The surface we are looking at belongs to gas vesicle protein K from Haloferacales. The binder covers a mostly helical face, where aliphatic and aromatic side chains lie among acidic ones.

Here is the target: MEPELRGELEMAADELVTELVDLGLAETGQGPPSTEYILGMMEVILYGMIDDQLSESEMMVLDGDQVVREVRQIVYRREDDVRTELNQHDGGSINDTTTKIFDS

And here is our starting design, a 78-residue minibinder: SSIYQRLFRFIYFEIRRLKRQGFSEEEIEEIVIEKVREEIEEILEELGEDDDEDLEELVEALLNQFFEPIRYLVKRIR

The two are predicted to dock like this:
Amino acid sequence: MEPELRGELEMAADELVTELVDLGLAETGQGPPSTEYILGMMEVILYGMIDDQLSESEMMVLDGDQVVREVRQIVYRREDDVRTELNQHDGGSINDTTTKIFDS
Amino acid sequence: SSIYQRLFRFIYFEIRRLKRQGFSEEEIEEIVIEKVREEIEEILEELGEDDDEDLEELVEALLNQFFEPIRYLVKRIR
């Protein structure tokens, strides 16, 4: 992946930690989201940014496995930040059972 | 982790498809919510959770996690 594109994805991921945790916490009656929920949202937003910068023909010649690995690296480097942000807001969640079904 | 990744990728591609077809944001939210409901039902069937008498309640509880994310992604994805 181009270094400039990677740099933009890294910056976006940094900005998204707080933004997506705040979004997930705003859901009424669902309780705090899991770390994996937030990382999943971040991952697809980064795919959208790549898609916005590349033409369809550029996307077709791209090594898709490498892009997925690089995006996942970027996303999972923020796992501890997301977990820390969520833990600062831990309070009486009732959503653990449904979240566990999807986290398995 | 893969189930949330599966659902959010499904949401992303549906939003992108519907935007390219010219649907309004409100129409996209409604359509995508129903398609996510169907996808959740399919996932629960794959997991063997589809024979519970409370299946509809479980589907709604899981679907509720995605209302605000869908609204957010519809506005953010170009």

It meets the target mainly through its first and third helices. Every structure and outcome we discuss is computed, judged at the predicted interface rather than measured. Each trial makes replacements in the best binder so far, which we call the baseline.

## Trial 1: Position 12

Modeling suggests that, with tryptophan in place of Tyr12, the binder retains its affinity. This first-helix tyrosine rests on the target's Val44 and hydrogen-bonds to its Asp51. Tryptophan keeps Val44, loses the bond and reaches target Tyr47, perhaps an even trade. We keep tyrosine.

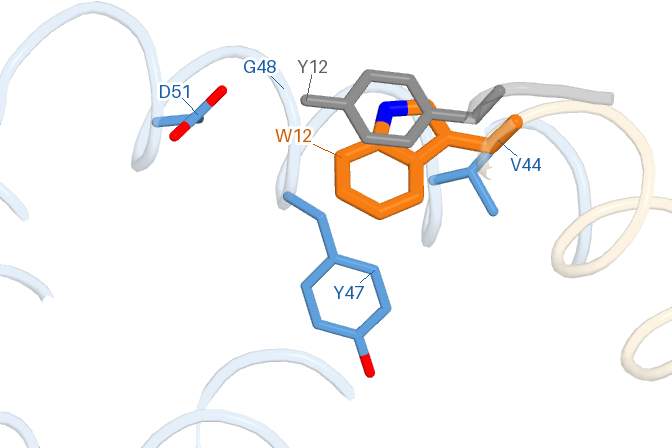
Tryptophan (orange) in place of Tyr12 (gray), with target Val44, Tyr47, Gly48 and Asp51 (blue). Here and below, any dashes link polar atoms that lie close in one sampled model; some don't hold up in repeat predictions, and the text doesn't count them.

## Trial 2: Position 77

Leucine in place of Ile77 yields a binder predicted to grip more firmly. In the tail after the third helix, isoleucine has no lasting contact, whereas leucine grazes target Val44 and Gly48. Meanwhile, binder Gln5 loses its hydrogen bond to target Glu43. These changes hardly explain the gain, but leucine joins the baseline.

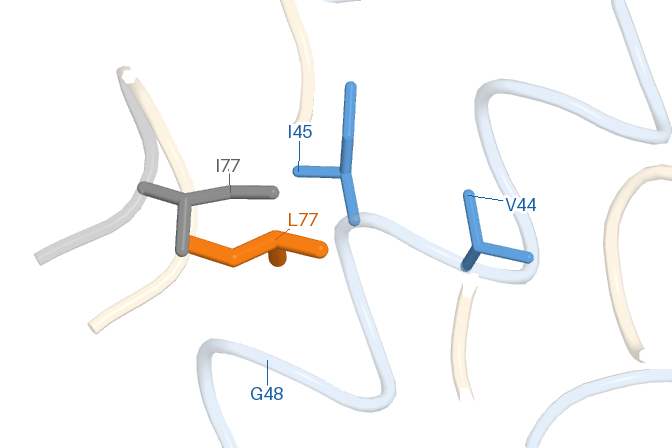
Leucine in place of Ile77, with target Val44, Ile45 and Gly48.

## Trial 3: Position 69

According to the prediction, tyrosine in place of Pro69 makes the binder far worse at holding the target. This third-helix proline nestles against target Tyr37 and Met41. With tyrosine, the binder cannot be placed reliably, possibly because the large ring does not fit. Proline stays.

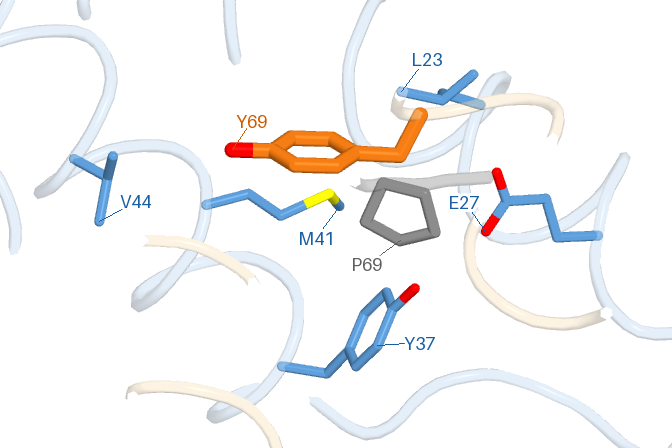
Tyrosine in place of Pro69, with target Glu27, Tyr37 and Met41.

## Trial 4: Positions 68 and 77

Arginine in place of Glu68, with lysine in place of Leu77, is expected to hinder binding. Glu68, on the third helix, lies against target Glu27, so you might expect reversing its charge to help. But lysine also puts a charge where leucine brushes nonpolar target Val44. The new arrangement is too uncertain to assign blame, and we keep neither.

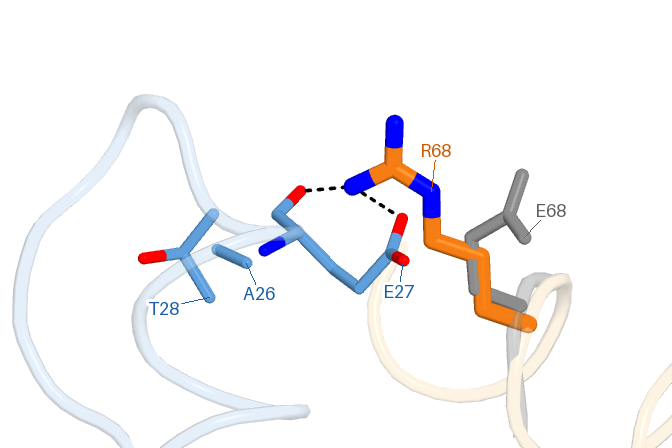
Arginine in place of Glu68, with target Ala26, Glu27 and Thr28.

## Trial 5: Position 76

Modeling suggests that, with valine in place of Arg76, the binder loses affinity. From the end of the third helix, arginine leans on target Ile45. Valine is shorter and less suited to helices, and either could matter, though we have no dependable structure to check. Arginine remains.

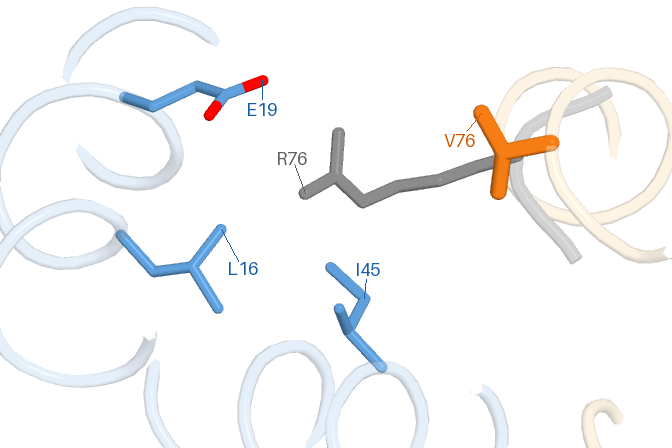
Valine in place of Arg76, overlaid on the baseline's pose, with target Leu16, Glu19 and Ile45.

## Trial 6: Positions 5, 64 and 73

Arginine in place of Gln5, histidine in place of Asn64 and tryptophan in place of Leu73 yield a weaker predicted grip. In the baseline, first-helix Gln5 hydrogen-bonds to target Tyr76. On the third helix, Asn64 has no regular partner and Leu73 meets target Val44. Tryptophan might crowd that spot, but the new contacts are unresolved. We discard all three.

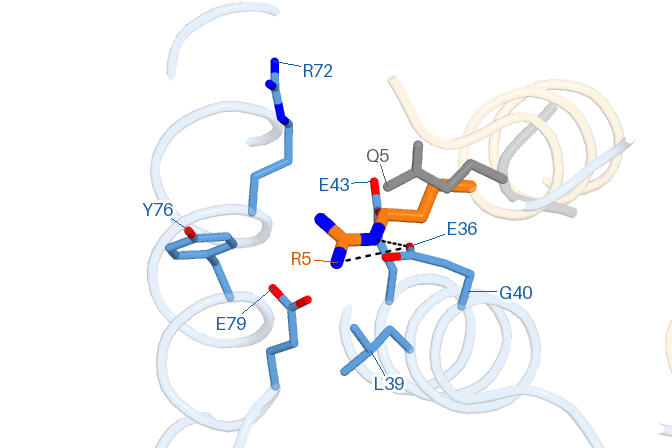
Arginine in place of Gln5, with target Glu43, Arg72 and Tyr76.

## Trial 7: Positions 5, 9 and 44

According to the prediction, arginine in place of Gln5, tyrosine in place of Arg9 and phenylalanine in place of Leu44 make the binder far better at holding the target.

On the first helix, position 5 gives up target Tyr76 and takes over Arg9's salt bridge to target Glu43, although it sits near the target's positive Arg72. Tyr9 sheds that same repulsion, hydrogen-bonds to Glu43 and covers target Val44 and Tyr47. Phe44, on the second helix, makes no steady contact, like the leucine before it.

Further along, binder Tyr12, Phe13 and Arg16 pick up target Gly48, Tyr47 and Asp52, respectively. The first helix seems better seated, though we cannot credit any single replacement. All three enter the baseline.

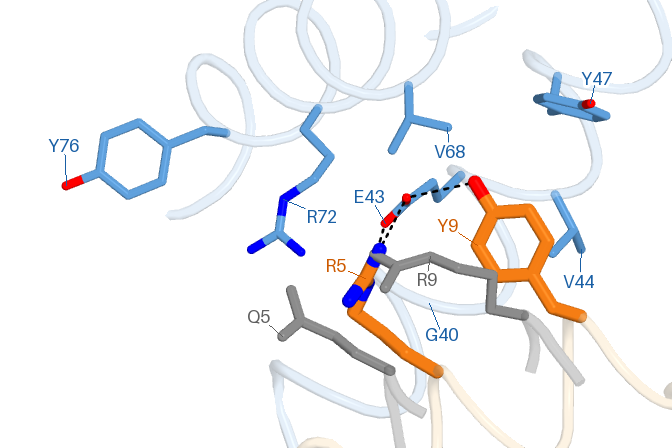
Tyrosine in place of Arg9 and arginine in place of Gln5, with target Glu43, Val44, Tyr47 and Arg72.

## Trial 8: Positions 12 and 16

Asparagine in place of Tyr12, with lysine in place of Arg16, greatly hinders predicted binding. Tyrosine spans target Val44, Tyr47 and Gly48 and bonds to Asp51; asparagine keeps only Val44. One turn along, arginine bridges target Asp51 and Asp52, but lysine reaches only Asp51. Binder Phe13 also leaves target Tyr47. Lost aromatic coverage is a plausible cause, and we drop the pair.

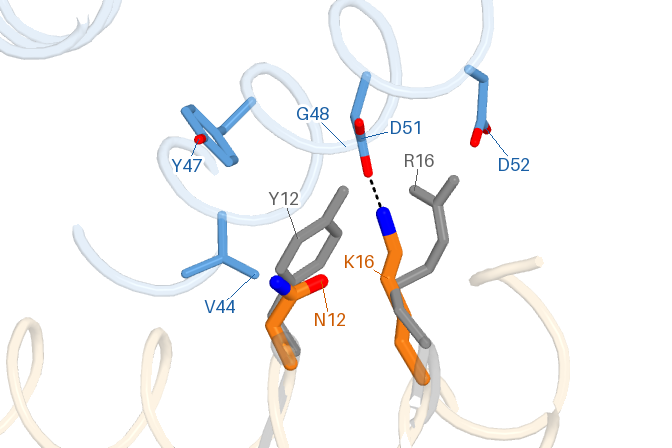
Asparagine in place of Tyr12 and lysine in place of Arg16, with target Val44, Tyr47, Asp51 and Asp52.

## Trial 9: Position 5

Modeling suggests that glutamate in place of Arg5 leaves affinity about unchanged. The target offers both charges here: arginine pairs with its Glu43 while facing its Arg72, and glutamate does the reverse, so the effects may cancel. Elsewhere, binder Ile3 and Leu62 gain target Phe102, while binder Tyr72 loses packing against target Glu19. The baseline stands.

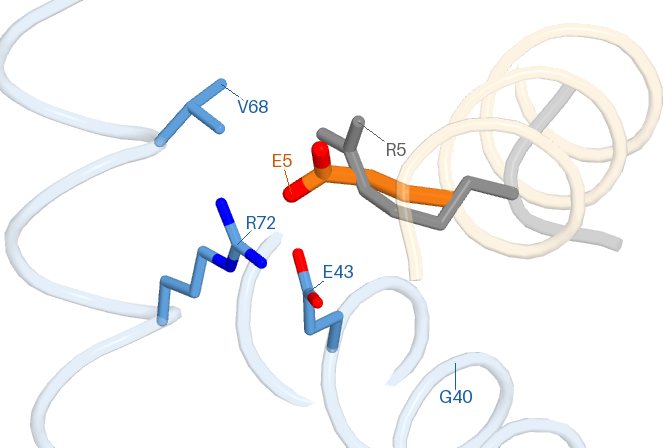
Glutamate in place of Arg5, with target Glu43 and Arg72.

## Trial 10: Position 66

Threonine in place of Phe66 yields a binder expected to grip far less firmly. This third-helix ring only skims target Glu27 and Tyr37, yet with threonine no trustworthy complex emerges. Such light contacts do not explain the loss; perhaps the ring supports the binder's own fold. We keep it.

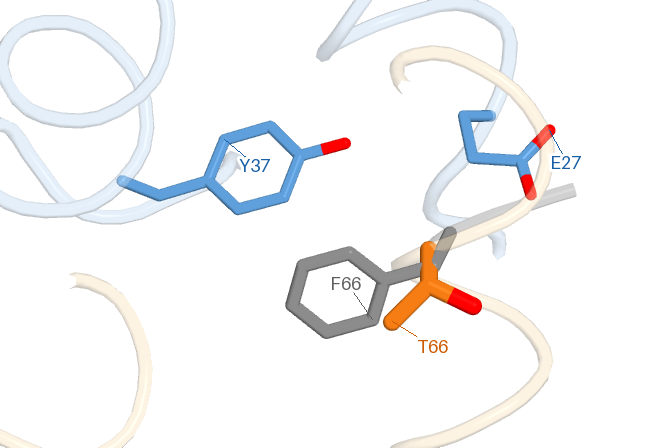
Threonine in place of Phe66, overlaid on the baseline's pose, with target Glu27 and Tyr37.

## Trial 11: Positions 69 and 76

According to the prediction, leucine in place of Pro69 and histidine in place of Arg76 make the hold far worse. Of proline's target partners, Glu27, Tyr37 and Met41, leucine retains only Met41, and histidine loses arginine's contact with target Ile45. Binder Phe66 and Glu68 gain some packing, but binder Tyr72 parts from target Glu19, and binder Arg16 from target Asp52. Leucine's bulk may disturb the fit, although histidine could contribute. Neither is kept.

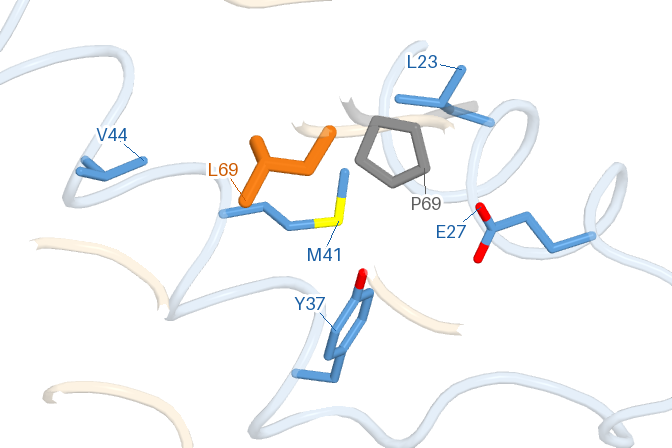
Leucine in place of Pro69, with target Glu27, Tyr37 and Met41.

## Trial 12: Positions 12, 72 and 76

Methionine in place of Tyr12, with asparagine in place of both Tyr72 and Arg76, severely hinders computed binding. The binder's third-helix Tyr72 covers target Leu20, Leu23, Met41 and Ile45 and hydrogen-bonds to Glu19. Removing it along with Tyr12's ring and Arg76's long chain probably strips packing from both helices, though the resulting arrangement is uncertain. We return to the baseline.

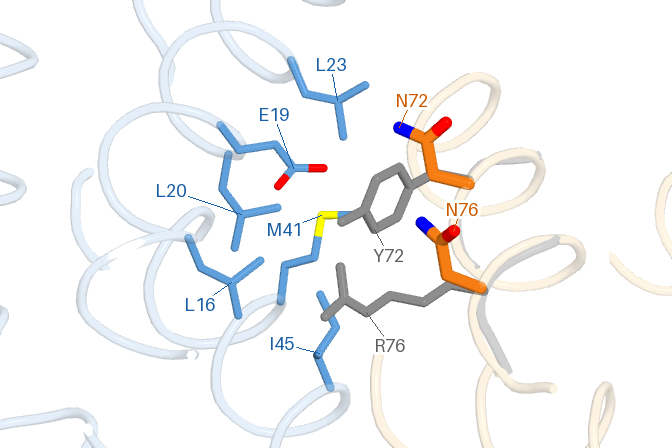
Asparagine in place of Tyr72 and Arg76, overlaid on the baseline's pose, with target Glu19, Leu20, Leu23, Met41 and Ile45.

## Trial 13: Position 16

Modeling suggests that, with asparagine in place of Arg16, the binder loses affinity. Salt bridges to target Asp51 and Asp52 give way to a glancing contact with Asp51. This acidic patch appears to prefer a long, positive side chain, so arginine stays.

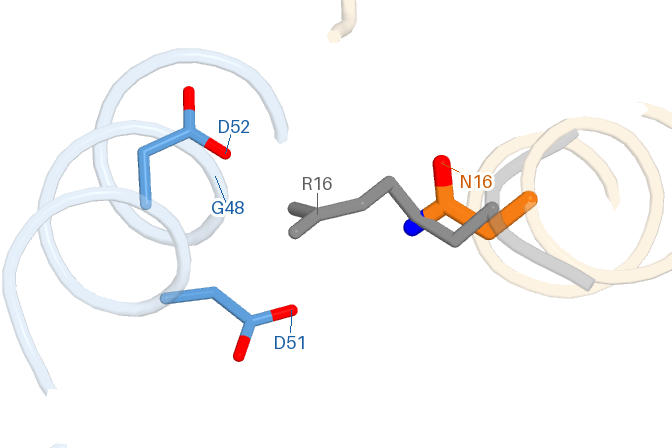
Asparagine in place of Arg16, with target Gly48, Asp51 and Asp52.

## Trial 14: Position 66

Valine in place of Phe66 yields a far weaker modelled grip. The light contacts with target Glu27 and Tyr37 vanish and the binder shifts, separating its Phe13 from target Tyr47 and its Arg16 from target Asp52. Valine and threonine are both small and beta-branched, so size or shape may matter beyond hydrophobicity. Phenylalanine remains.

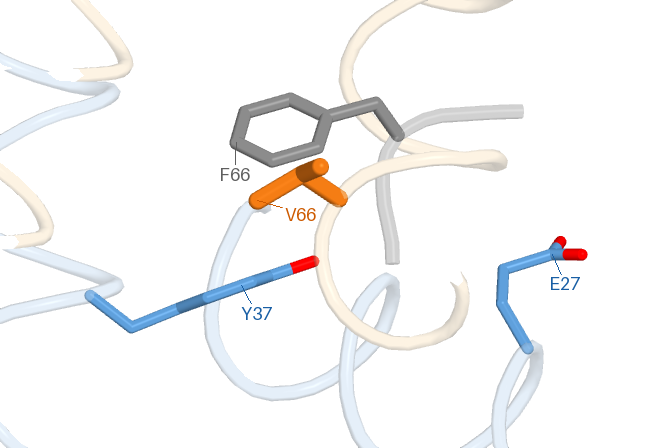
Valine in place of Phe66, with target Glu27 and Tyr37.

## Trial 15: Positions 16 and 69

According to the prediction, lysine in place of Arg16 and serine in place of Pro69 make the binder better at holding the target. Lysine keeps only the bridge to target Asp52. Serine leaves target Glu27, stays against Met41 and hydrogen-bonds to Tyr37. Binder Phe66 settles onto that tyrosine too, while binder Ile3 and Phe44 reach target Phe102. Serine may fit where tyrosine and leucine are too large, but its effect is not isolated. We carry both forward.

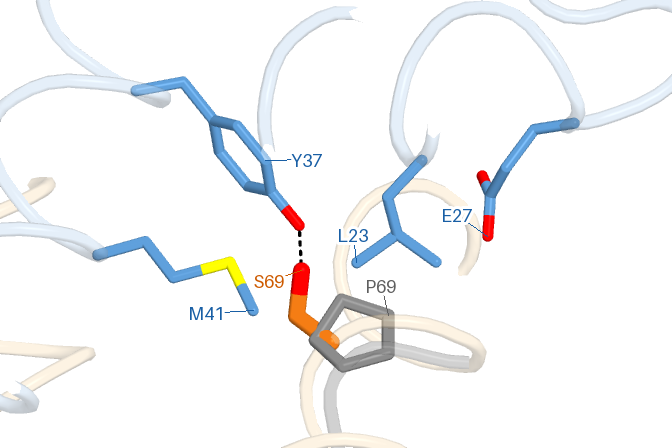
Serine in place of Pro69, with target Glu27, Tyr37 and Met41.

## Trial 16: Positions 12, 61 and 67

Phenylalanine in place of Tyr12, aspartate in place of Ala61 and leucine in place of Phe67 are together predicted to be binding-neutral. Phenylalanine preserves tyrosine's packing and touches target Asp51 without a hydrogen bond, suggesting the ring matters more than the hydroxyl. Third-helix positions 61 and 67 still just brush target Gln30 and Glu27. Binder Lys16 gains a bridge to target Asp51, while binder Phe44 loses target Phe102 and binder Glu68 its backbone hydrogen bond with target Glu27. The baseline is unchanged.

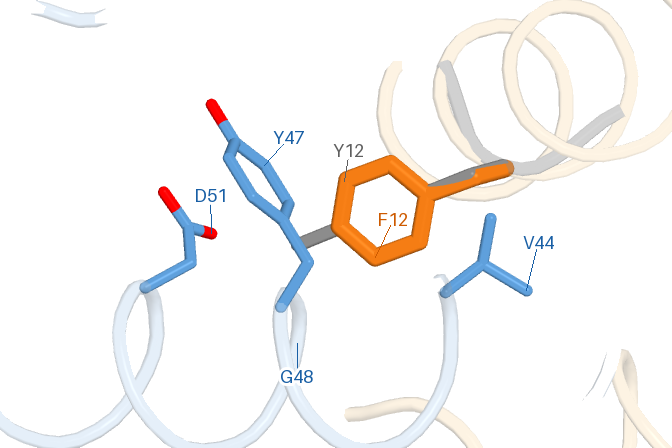
Phenylalanine in place of Tyr12, with target Val44, Tyr47, Gly48 and Asp51.

## What the target wants

Our best design comes from trial 15. It carries Arg5, Tyr9, Lys16, Phe44, Ser69 and Leu77, and is predicted to bind far better than the start, with a confidently modelled interface.

Here is its sequence: SSIYRRLFYFIYFEIKRLKRQGFSEEEIEEIVIEKVREEIEEIFEELGEDDDEDLEELVEALLNQFFESIRYLVKRLR

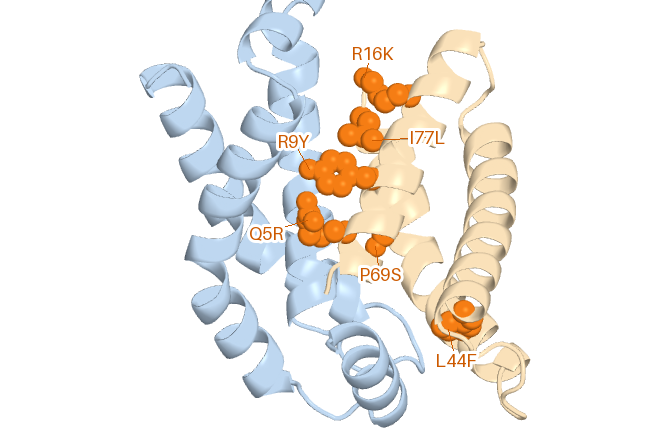
The final complex, with the target pale blue, the binder pale orange and side chains that differ from the start as orange spheres.

On the binder's first helix, the predictions favor aromatic side chains at 8, 9, 12 and 13, covering the target around Val44 and Tyr47. They favor a long, positive residue at 16, facing target Asp51 and Asp52, while position 5 accepts either charge.

On the third helix, they favor phenylalanine at 66, a small residue at 69 beside target Tyr37 and Met41, and Tyr72 and Arg76 near target Glu19. The favored design also has leucines at 73 and 77, and surrounds target Phe102 with hydrophobic side chains at 3, 4, 44 and 62.

They argue against bulk at 69, small branched residues at 66 or 76, and a short, neutral residue at 16. Removing the rings at 12 and 72 also looks costly, although that evidence comes only from combined replacements.